# Substitutions in an antibody Fv against CsrA

An arginine in a loop of the translational regulator CsrA, from Thermotoga petrophila, faced the light chain of the antibody Fv followed here. All structures and effects on binding were computed, and none was tested by experiment.

Target sequence: MLVLTRRVGEKIVIGEDIVITVLKIEGNSVKIGIEAPRHVKILREELYEELKSENIKASEVSKDDLKGVLKNDKGYKGPGTSS

Starting design: VH: EVQLVESGGGLVKPGGSLRLSCAASGFTFDIHRMHWVRQTPEKRLEWVATINSVGNAKYFPDSVKGRFTISRDNAKNSLYLQMNSLRAEDTAVYYCARESINEGYSGDSGLAVWGQGTTVTVSS VL: DIVMTQTPLSLSVTPGQPASISCKSSQRYDENGNDLSVNWYLQKPGQSPQLLIYYNSKRASGVPDRFSGSGSGTDFTLKISRVEAEDVGVYYCMQDWDYPRTFGGGTKVEIK

Predicted structure:
């Protein structure tokens, strides 16, 4: 396992086209930006487990989830990253 | 205020070269993917190039691949398009555009910030 | 390449009446098997394009709620519930899920 220490604004480059940026650290949370090609799937771990177990009925993403957590929902992927 | 300002357009003969610049201000430039989009005289919009936040991934349609190069200088908040072997069909208004960063599940992006455009005319 | 076909080419609308613009993609899935989605742009006369809708149905910041988007499969729709004078311009759909990213041909909206 590789472990890296990064400060706000610093980045990690993975391969040729994946970039992770530490955008903000607030208390016990961190805001992370992820750039990747579309074939790289990026999901919060809890969404991944939910989609795998439900075989797609991706729980309807609540309005609250649109603001900061999973918005569930969504069995869909955007160009770029999901959070 | 968030701004993108393109420059470097002009009249050039077929086979010539031009370099377009885009100056960014009012936002953190080095976290955004950046794009060039052109609008033809017929008012069609065509995607021309994309570059990731660090500049190590670059994407082009076949119509310009091998002739155009995209680059960025994050220290100067600047985006560039080098256009070589220009053809009449490259005549257009060239826009610099910033991809949105959307928090949340979908992470989908759109081009929410556009410059005013710079005109490139390729003619004998 | 994914072709985005917009209809109609133009609309002439009485103020306060609804409008609907269709965008149809030539395929449903990107090269990785994900469903396509579209963004919608408005270019007002003399201005640069502006983002209205992303990810089929999400309104960009500051966009009035009279604009709504929907779609699935290959069929995508932008609706304006009550057209206002400031809504005049050319509307474009765009898929940016697959390379090359492609736009529809545009729909001109005018006030009658």
């Amino acid at each position: 396992m590789l472990v890296l220490t990064r400060r706000v604004g610093e980045k990690i480059v993975i391969g040729e086209d994946i970039v992770i940026t530490v955008l903000k650290i607030e208390g016990n949370s961190v805001k992370i930006g992820i750039e990747a090609p579309r074939h790289v799937k990026i999901l919060r771990e809890e969404l991944y487990e939910e989609l795998k177990s439900e075989n797609i009925k991706a729980s309807e993403v609540s309005k609250d989830d649109l603001k900061g957590v999973l918005k569930n929902d969504k069995g869909y992927k955007g160009p770029g990253t999901s959070s | 205020e968030v701004q993108l300002v393109e420059s470097g357009g002009g009249l050039v003969k077929p086979g010539g070269s031009l370099r377009l610049s885009c100056a960014a201000s009012g936002f953190t430039f080095d976290i955004h993917r950046m794009h060039w989009v052109r609008q033809t005289p017929e008012k069609r919009l065509e995607w021309v190039a994309t570059i990731n936040s660090v500049g190590n991934a670059k994407y082009f349609p076949d119509s310009v691949k091998g002739r155009f190069t995209i680059s960025r200088d994050n220290a100067k908040n600047s985006l560039y398009l080098q256009m070589n072997s220009l053809r009449a069909e490259d005549t257009a208004v060239y826009y610099c555009a910033r991809e949105s960063i959307n928090e949340g599940y979908s992470g989908d992006s759109g081009l929410a910030v556009w410059g005013q455009g710079t005109t490139v005319t390729v003619s004998s | 390449d994914i072709v985005m076909t917009q209809t109609p080419l133009s609309l002439s609308v009485t103020p306060g009446q609804p409008a609907s613009i269709s965008c149809k993609s030539s395929q449903r899935y990107d090269e990785n098997g994900n469903d396509l989605s579209v963004n919608w742009y408005l270019q007002k006369p003399g201005q640069s394009p502006q983002l209205l809708i992303y990810y089929n149905s999400k309104r960009a910041s500051g966009v009035p709620d009279r604009f709504s988007g929907s779609g699935s499969g290959t069929d995508f729709t932008l609706k304006i519930s009550r057209v206002e004078a400031e809504d005049v311009g050319v509307y474009y759909c765009m898929q940016d899920w697959d390379y090359p990213r492609t736009f529809g041909g545009g729909t001109k909206v005018e006030i009658k």

Numbering runs sequentially along each chain, without an antibody scheme. That arginine, target R38, hydrogen-bonded to the backbone of light-chain D96 and W97 and lay near the like-charged light-chain R101. Heavy-chain CDR-H1 and CDR-H2 met the target's strands around K11, V19, L23 and E35.

## Heavy-chain R33T/Y105H

Heavy-chain R33T/Y105H left predicted affinity about unchanged. In CDR-H1, R33 had grazed target E35, while Y105 in CDR-H3 had rested against target K71. The mutant could not be placed reliably, so contacts could not explain the result. The starting design was retained.

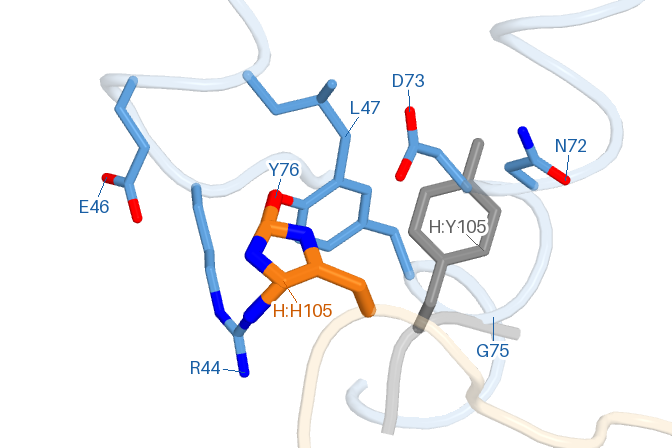
Heavy-chain Y105H is shown with the old side chain in gray, the new in orange and target residues, including R44, L47 and D73, in blue. Here and below, any dashes link polar atoms that lie close in one sampled model; the text counts only contacts that most of the models share.

## Heavy-chain I31N/Y105H and light-chain K58N/W97L

Heavy-chain I31N/Y105H with light-chain K58N/W97L came out level with the start in the prediction. Heavy-chain position 31 traded hydrophobic contact with target L23 for a hydrogen bond to target K11. In a different pose, heavy-chain H105 and light-chain N58 (CDR-L2) met target S82. Light-chain L97 preserved the backbone bond to target R38, which needs no particular side chain. Nothing was carried forward.

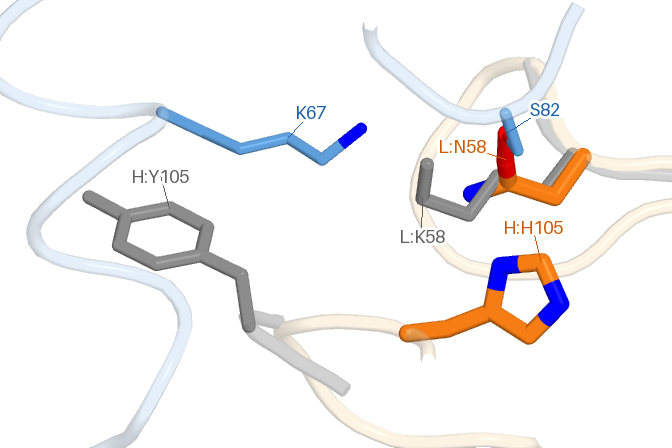
Heavy-chain Y105H and light-chain K58N appear with target K67 and S82, with the old binder overlaid on the new pose.

## Light-chain V38L/Y99D

Light-chain V38L/Y99D was expected to enhance affinity and became the best design so far. In CDR-L3, Y99 had lacked a steady partner, whereas D99 formed a salt bridge with target R38. The pose shifted, and light-chain D96 also paired with that arginine. Light-chain position 38 made no lasting contact before or after, so charge complementarity was the likelier explanation, although neither substitution was tested alone.

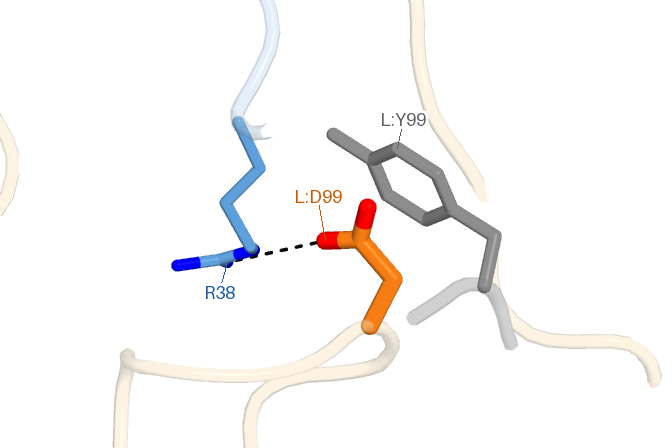
Light-chain Y99D is shown with target R38.

## Light-chain Y29R/D35Y/D96A/W97Y

The modelled interaction got weaker with light-chain Y29R/D35Y/D96A/W97Y, and the mutant was dropped. Light-chain A96 kept its backbone bond to target R38 but could not form the salt bridge. The CDR-L1 substitutions at 29 and 35 gave up contacts with target D64 and K67. In the new pose, light-chain Y97 bonded to target D73 and Y76, apparently without making up the loss.

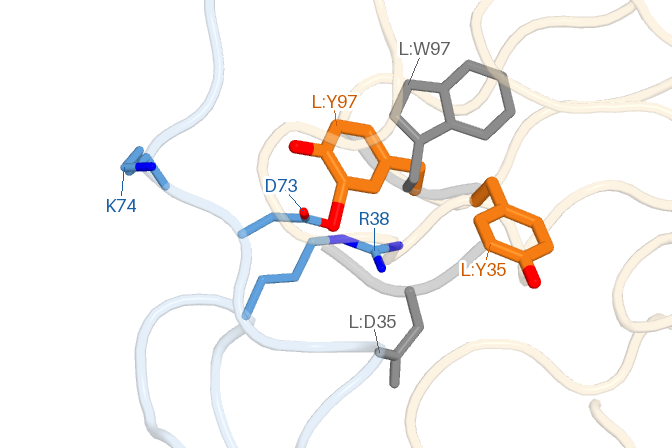
Light-chain D35Y/W97Y appears with target R38, D73 and K74, with the old binder overlaid on the new pose.

## Heavy-chain V54I and light-chain N32Y

Heavy-chain V54I with light-chain N32Y made no clear difference to predicted binding and was not kept. Heavy-chain I54 touched target K11, V13 and V19, just as valine had. Light-chain N32 had only brushed target K41, while the tyrosine lay against target L47, L51, V69 and Y76 and hydrogen-bonded to N72. Why this broader contact brought no gain was unclear.

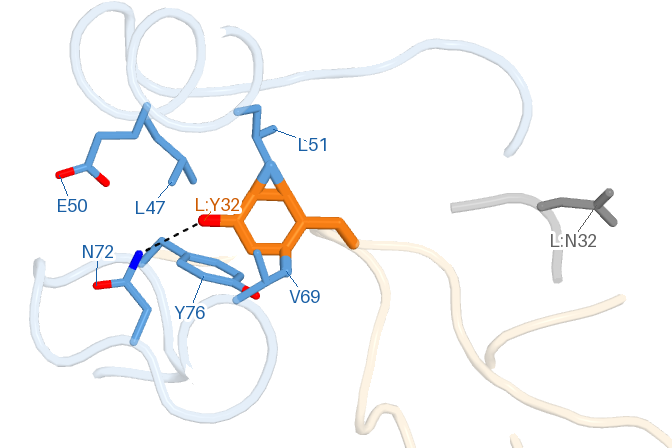
Light-chain N32Y appears with target L47, L51, V69, N72 and Y76, with the old binder overlaid on the new pose.

## Light-chain N32Y/L38V/D99Y/R101L

The calculation disfavored light-chain N32Y/L38V/D99Y/R101L, so it was discarded. R101L removed a positive charge near target R38, but D99Y removed a salt bridge to it. The binder adopted another pose, with light-chain Y32, Y99 and L101 against the target's tail, between P79 and S82. Losing the aspartate plausibly contributed to the decline.

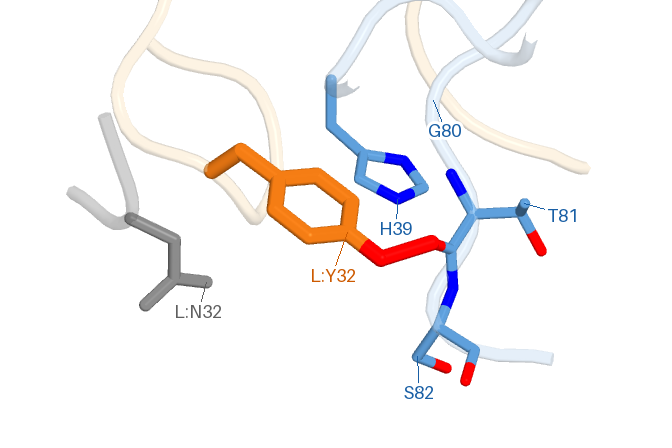
Light-chain N32Y is shown with target H39, G80, T81 and S82.

## Heavy-chain N56S/G107S and light-chain N32Y/G33P

The mutant carrying heavy-chain N56S/G107S and light-chain N32Y/G33P was predicted to bind more tightly and became the best design so far. Heavy-chain S56 preserved the hydrogen bond to the backbone of target E16, and position 107 still had no steady partner. Light-chain Y32 settled on target L51, while P33 gave up glycine's backbone bond to target K41. As the pose shifted, heavy-chain G104 gained a backbone bond to target R44, and heavy-chain E103 lost its salt bridge to target K31.

Proline restricts the backbone and may have steadied CDR-L1 beside the tyrosine. Earlier mutants containing N32Y had not improved, so the credit belonged to the combination.

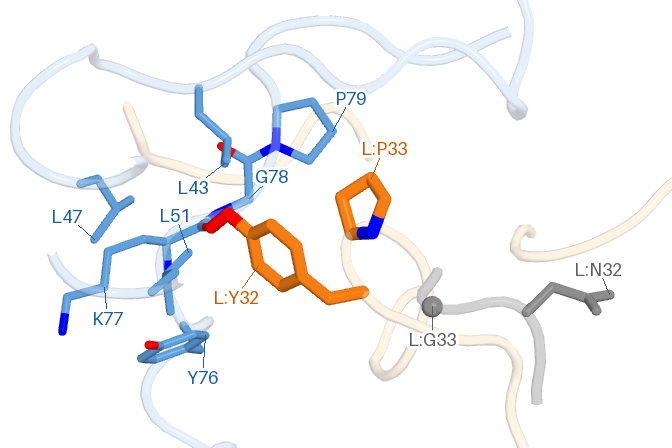
Light-chain N32Y/G33P appears with target L43, L47, L51 and Y76, with the old binder overlaid on the new pose.

## Heavy-chain Y105H and light-chain R101L

Heavy-chain Y105H with light-chain R101L came out far behind in the prediction and was rejected. The tyrosine had lain against target R44 and L47, but the smaller histidine only skimmed L66, K67 and G68. Light-chain L101 touched target R38, yet the backbone bonds from heavy-chain G104 and light-chain D96 disappeared. Y105H had been tolerated in earlier mutants, so any cost from it probably depended on the pose, and R101L could equally have been responsible.

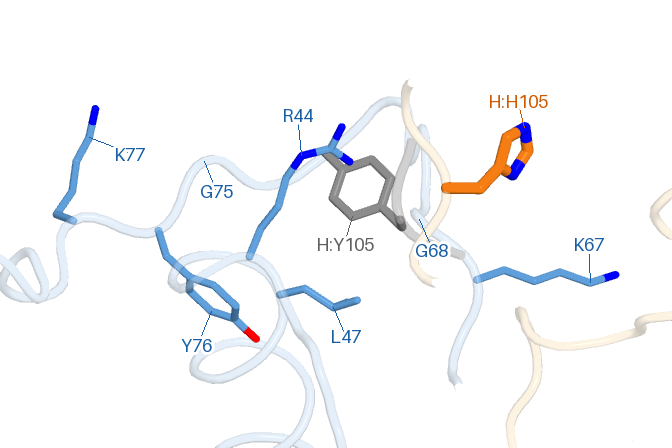
Heavy-chain Y105H is shown with target R44, L47, K67 and G68.

## Heavy-chain I31V/V54I

Heavy-chain I31V/V54I was slightly favored by the calculation and became the best design so far. V31 maintained contact with target L23, while I54 added target V13 to its contacts with K11 and V19. Isoleucine's extra carbon may have filled this largely hydrophobic patch better, although V54I had brought no gain alongside light-chain N32Y earlier.

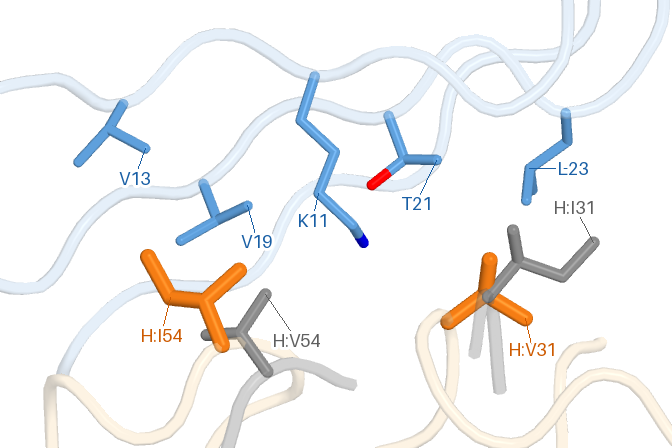
Heavy-chain I31V/V54I is shown with target K11, V13, V19, T21 and L23.

## Light-chain D30W/K58V

With light-chain D30W/K58V, the modelled interaction stayed about as strong. Neither original residue had a steady partner; W30 now leaned on target K67, and V58 on target G80. Heavy-chain E103 regained its salt bridge to target K31, but heavy-chain Y105 left target R44. Gains and losses may have cancelled, and the substitutions were not kept.

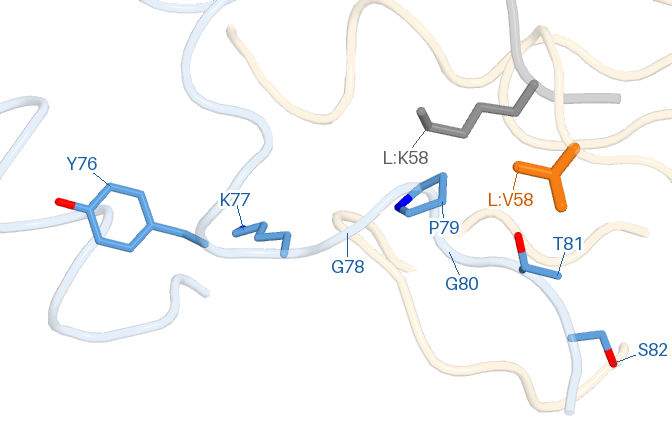
Light-chain K58V is shown with target residues Y76 through S82.

## Heavy-chain S53R/G104W/Y105W and light-chain Y29D

Heavy-chain S53R/G104W/Y105W with light-chain Y29D was expected to reduce affinity greatly and was abandoned. No reliable pose emerged, leaving only the old contacts as clues. Heavy-chain S53 had hydrogen-bonded to target K11 and E35, where a long, positive arginine might fit poorly. Adjacent tryptophans in CDR-H3 might also have crowded target R44. Light-chain Y29 had made no steady contact.

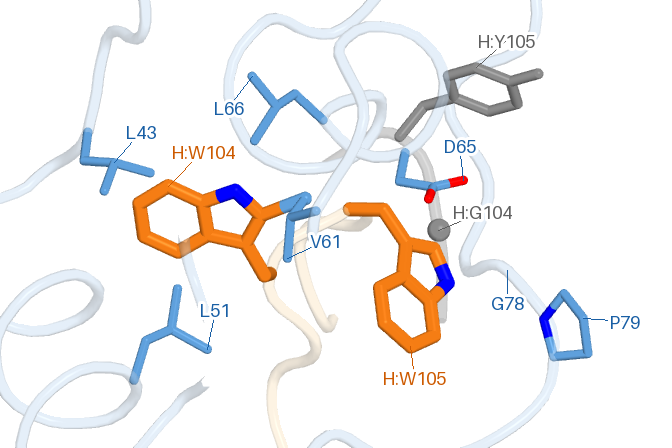
Heavy-chain G104W/Y105W appears with target L43, L51, V61 and L66, with the old binder overlaid on the new pose.

## Heavy-chain Y105D and light-chain E31K/D98E/D99Y

The mutant with heavy-chain Y105D and light-chain E31K/D98E/D99Y was predicted to bind much more weakly and was set aside. In a different pose, heavy-chain D105 formed a salt bridge with target R44, and light-chain E98 bonded to target N72. However, light-chain E31K and D99Y removed salt bridges to target K41 and R38, respectively. Stripping acids from beside this basic loop probably outweighed the new contacts.

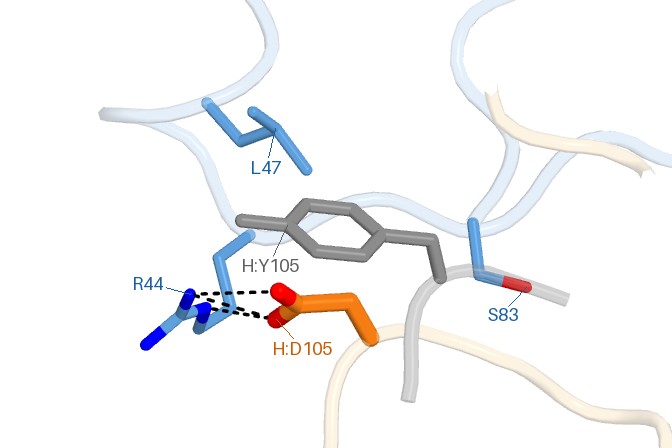
Heavy-chain Y105D appears with target R44, L47 and S83, with the old binder overlaid on the new pose.

## Heavy-chain V31I/S107G

Heavy-chain V31I/S107G, which restored the starting residues, was neither favored nor disfavored by the calculation. I31 only grazed target K11, T21 and L23, where valine had sat against L23, and position 107 remained without a stable contact. This suggested that neither position had contributed much to the earlier gains. Heavy-chain V31 and S107 stayed.

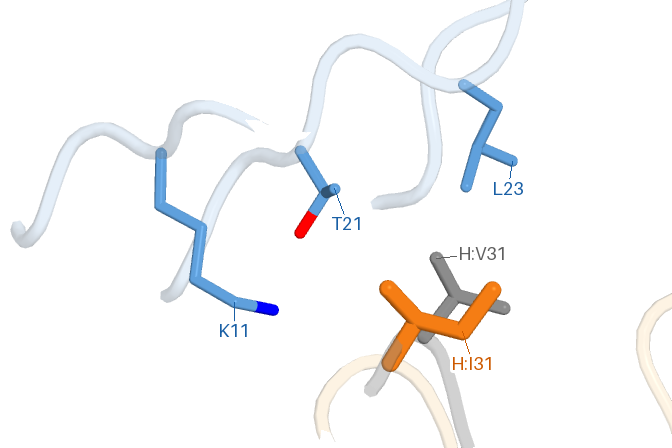
Heavy-chain V31I is shown with target K11, T21 and L23.

## Heavy-chain I54L and light-chain Y55M/R59I/D98Q

Heavy-chain I54L with light-chain Y55M/R59I/D98Q came out behind in the prediction and was not adopted. Leucine, branched differently from isoleucine, still met target V13 and V19 but lost K11, as did heavy-chain S53. Light-chain M55 exchanged aromatic contact with target Y76 for a backbone bond to target K63, while light-chain positions 59 and 98 stayed peripheral. Heavy-chain G104 and Y105 also lost target R44, so no single cause stood out.

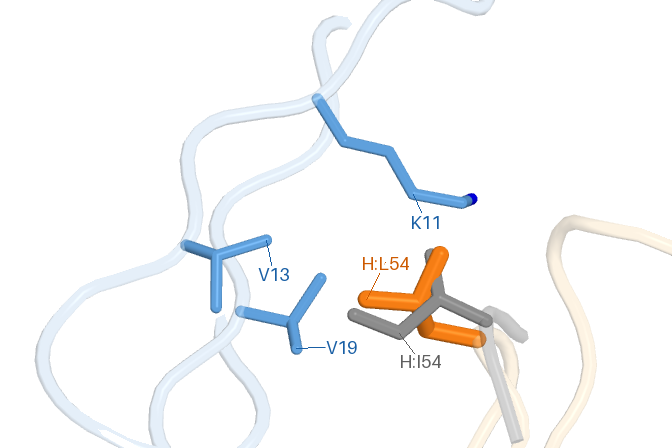
Heavy-chain I54L is shown with target K11, V13 and V19.

## The final design

The best design overall carried heavy-chain I31V/V54I/N56S/G107S and light-chain N32Y/G33P/V38L/Y99D. It was predicted to bind far more tightly than the start, with moderate confidence in the modelled interface.

Final design: VH: EVQLVESGGGLVKPGGSLRLSCAASGFTFDVHRMHWVRQTPEKRLEWVATINSIGSAKYFPDSVKGRFTISRDNAKNSLYLQMNSLRAEDTAVYYCARESINEGYSSDSGLAVWGQGTTVTVSS VL: DIVMTQTPLSLSVTPGQPASISCKSSQRYDEYPNDLSLNWYLQKPGQSPQLLIYYNSKRASGVPDRFSGSGSGTDFTLKISRVEAEDVGVYYCMQDWDDPRTFGGGTKVEIK

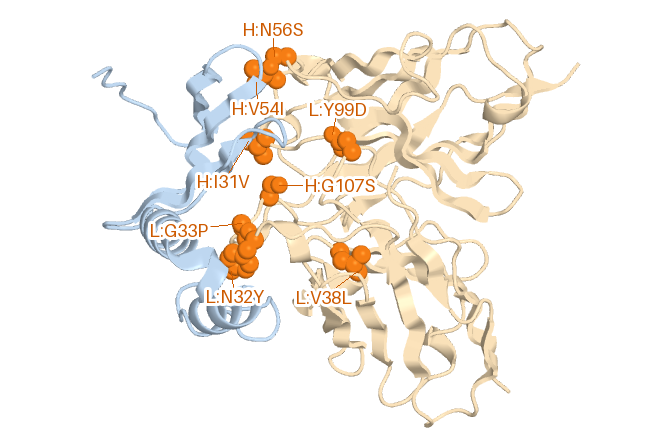
The final complex shows the target in pale blue, the binder in pale orange and side chains that differ from the start as orange spheres.

## What CsrA wanted from a binder

The predictions most clearly favored acids facing the target's basic loop: light-chain D96 and D99 at R38, and light-chain E31 at K41. They also favored the combination that placed light-chain Y32 against target L47, L51 and L70, with light-chain P33 on target L43.

On the heavy chain, the favored design had small hydrogen-bonding side chains at 53 and 56 and a beta-branched hydrophobe at 54, against target K11, V13 and V19. Heavy-chain position 31 accepted valine or isoleucine, while glycine at 104 and tyrosine at 105 engaged target R44.

The predictions argued against removing the light-chain acids, adding bulk at heavy-chain 53 and 104, or replacing heavy-chain Y105 once it met target R44. Both mutants containing light-chain R101L also fell behind, despite relieving an apparent repulsion. Because substitutions always came in groups, these preferences applied more firmly to combinations than to single residues.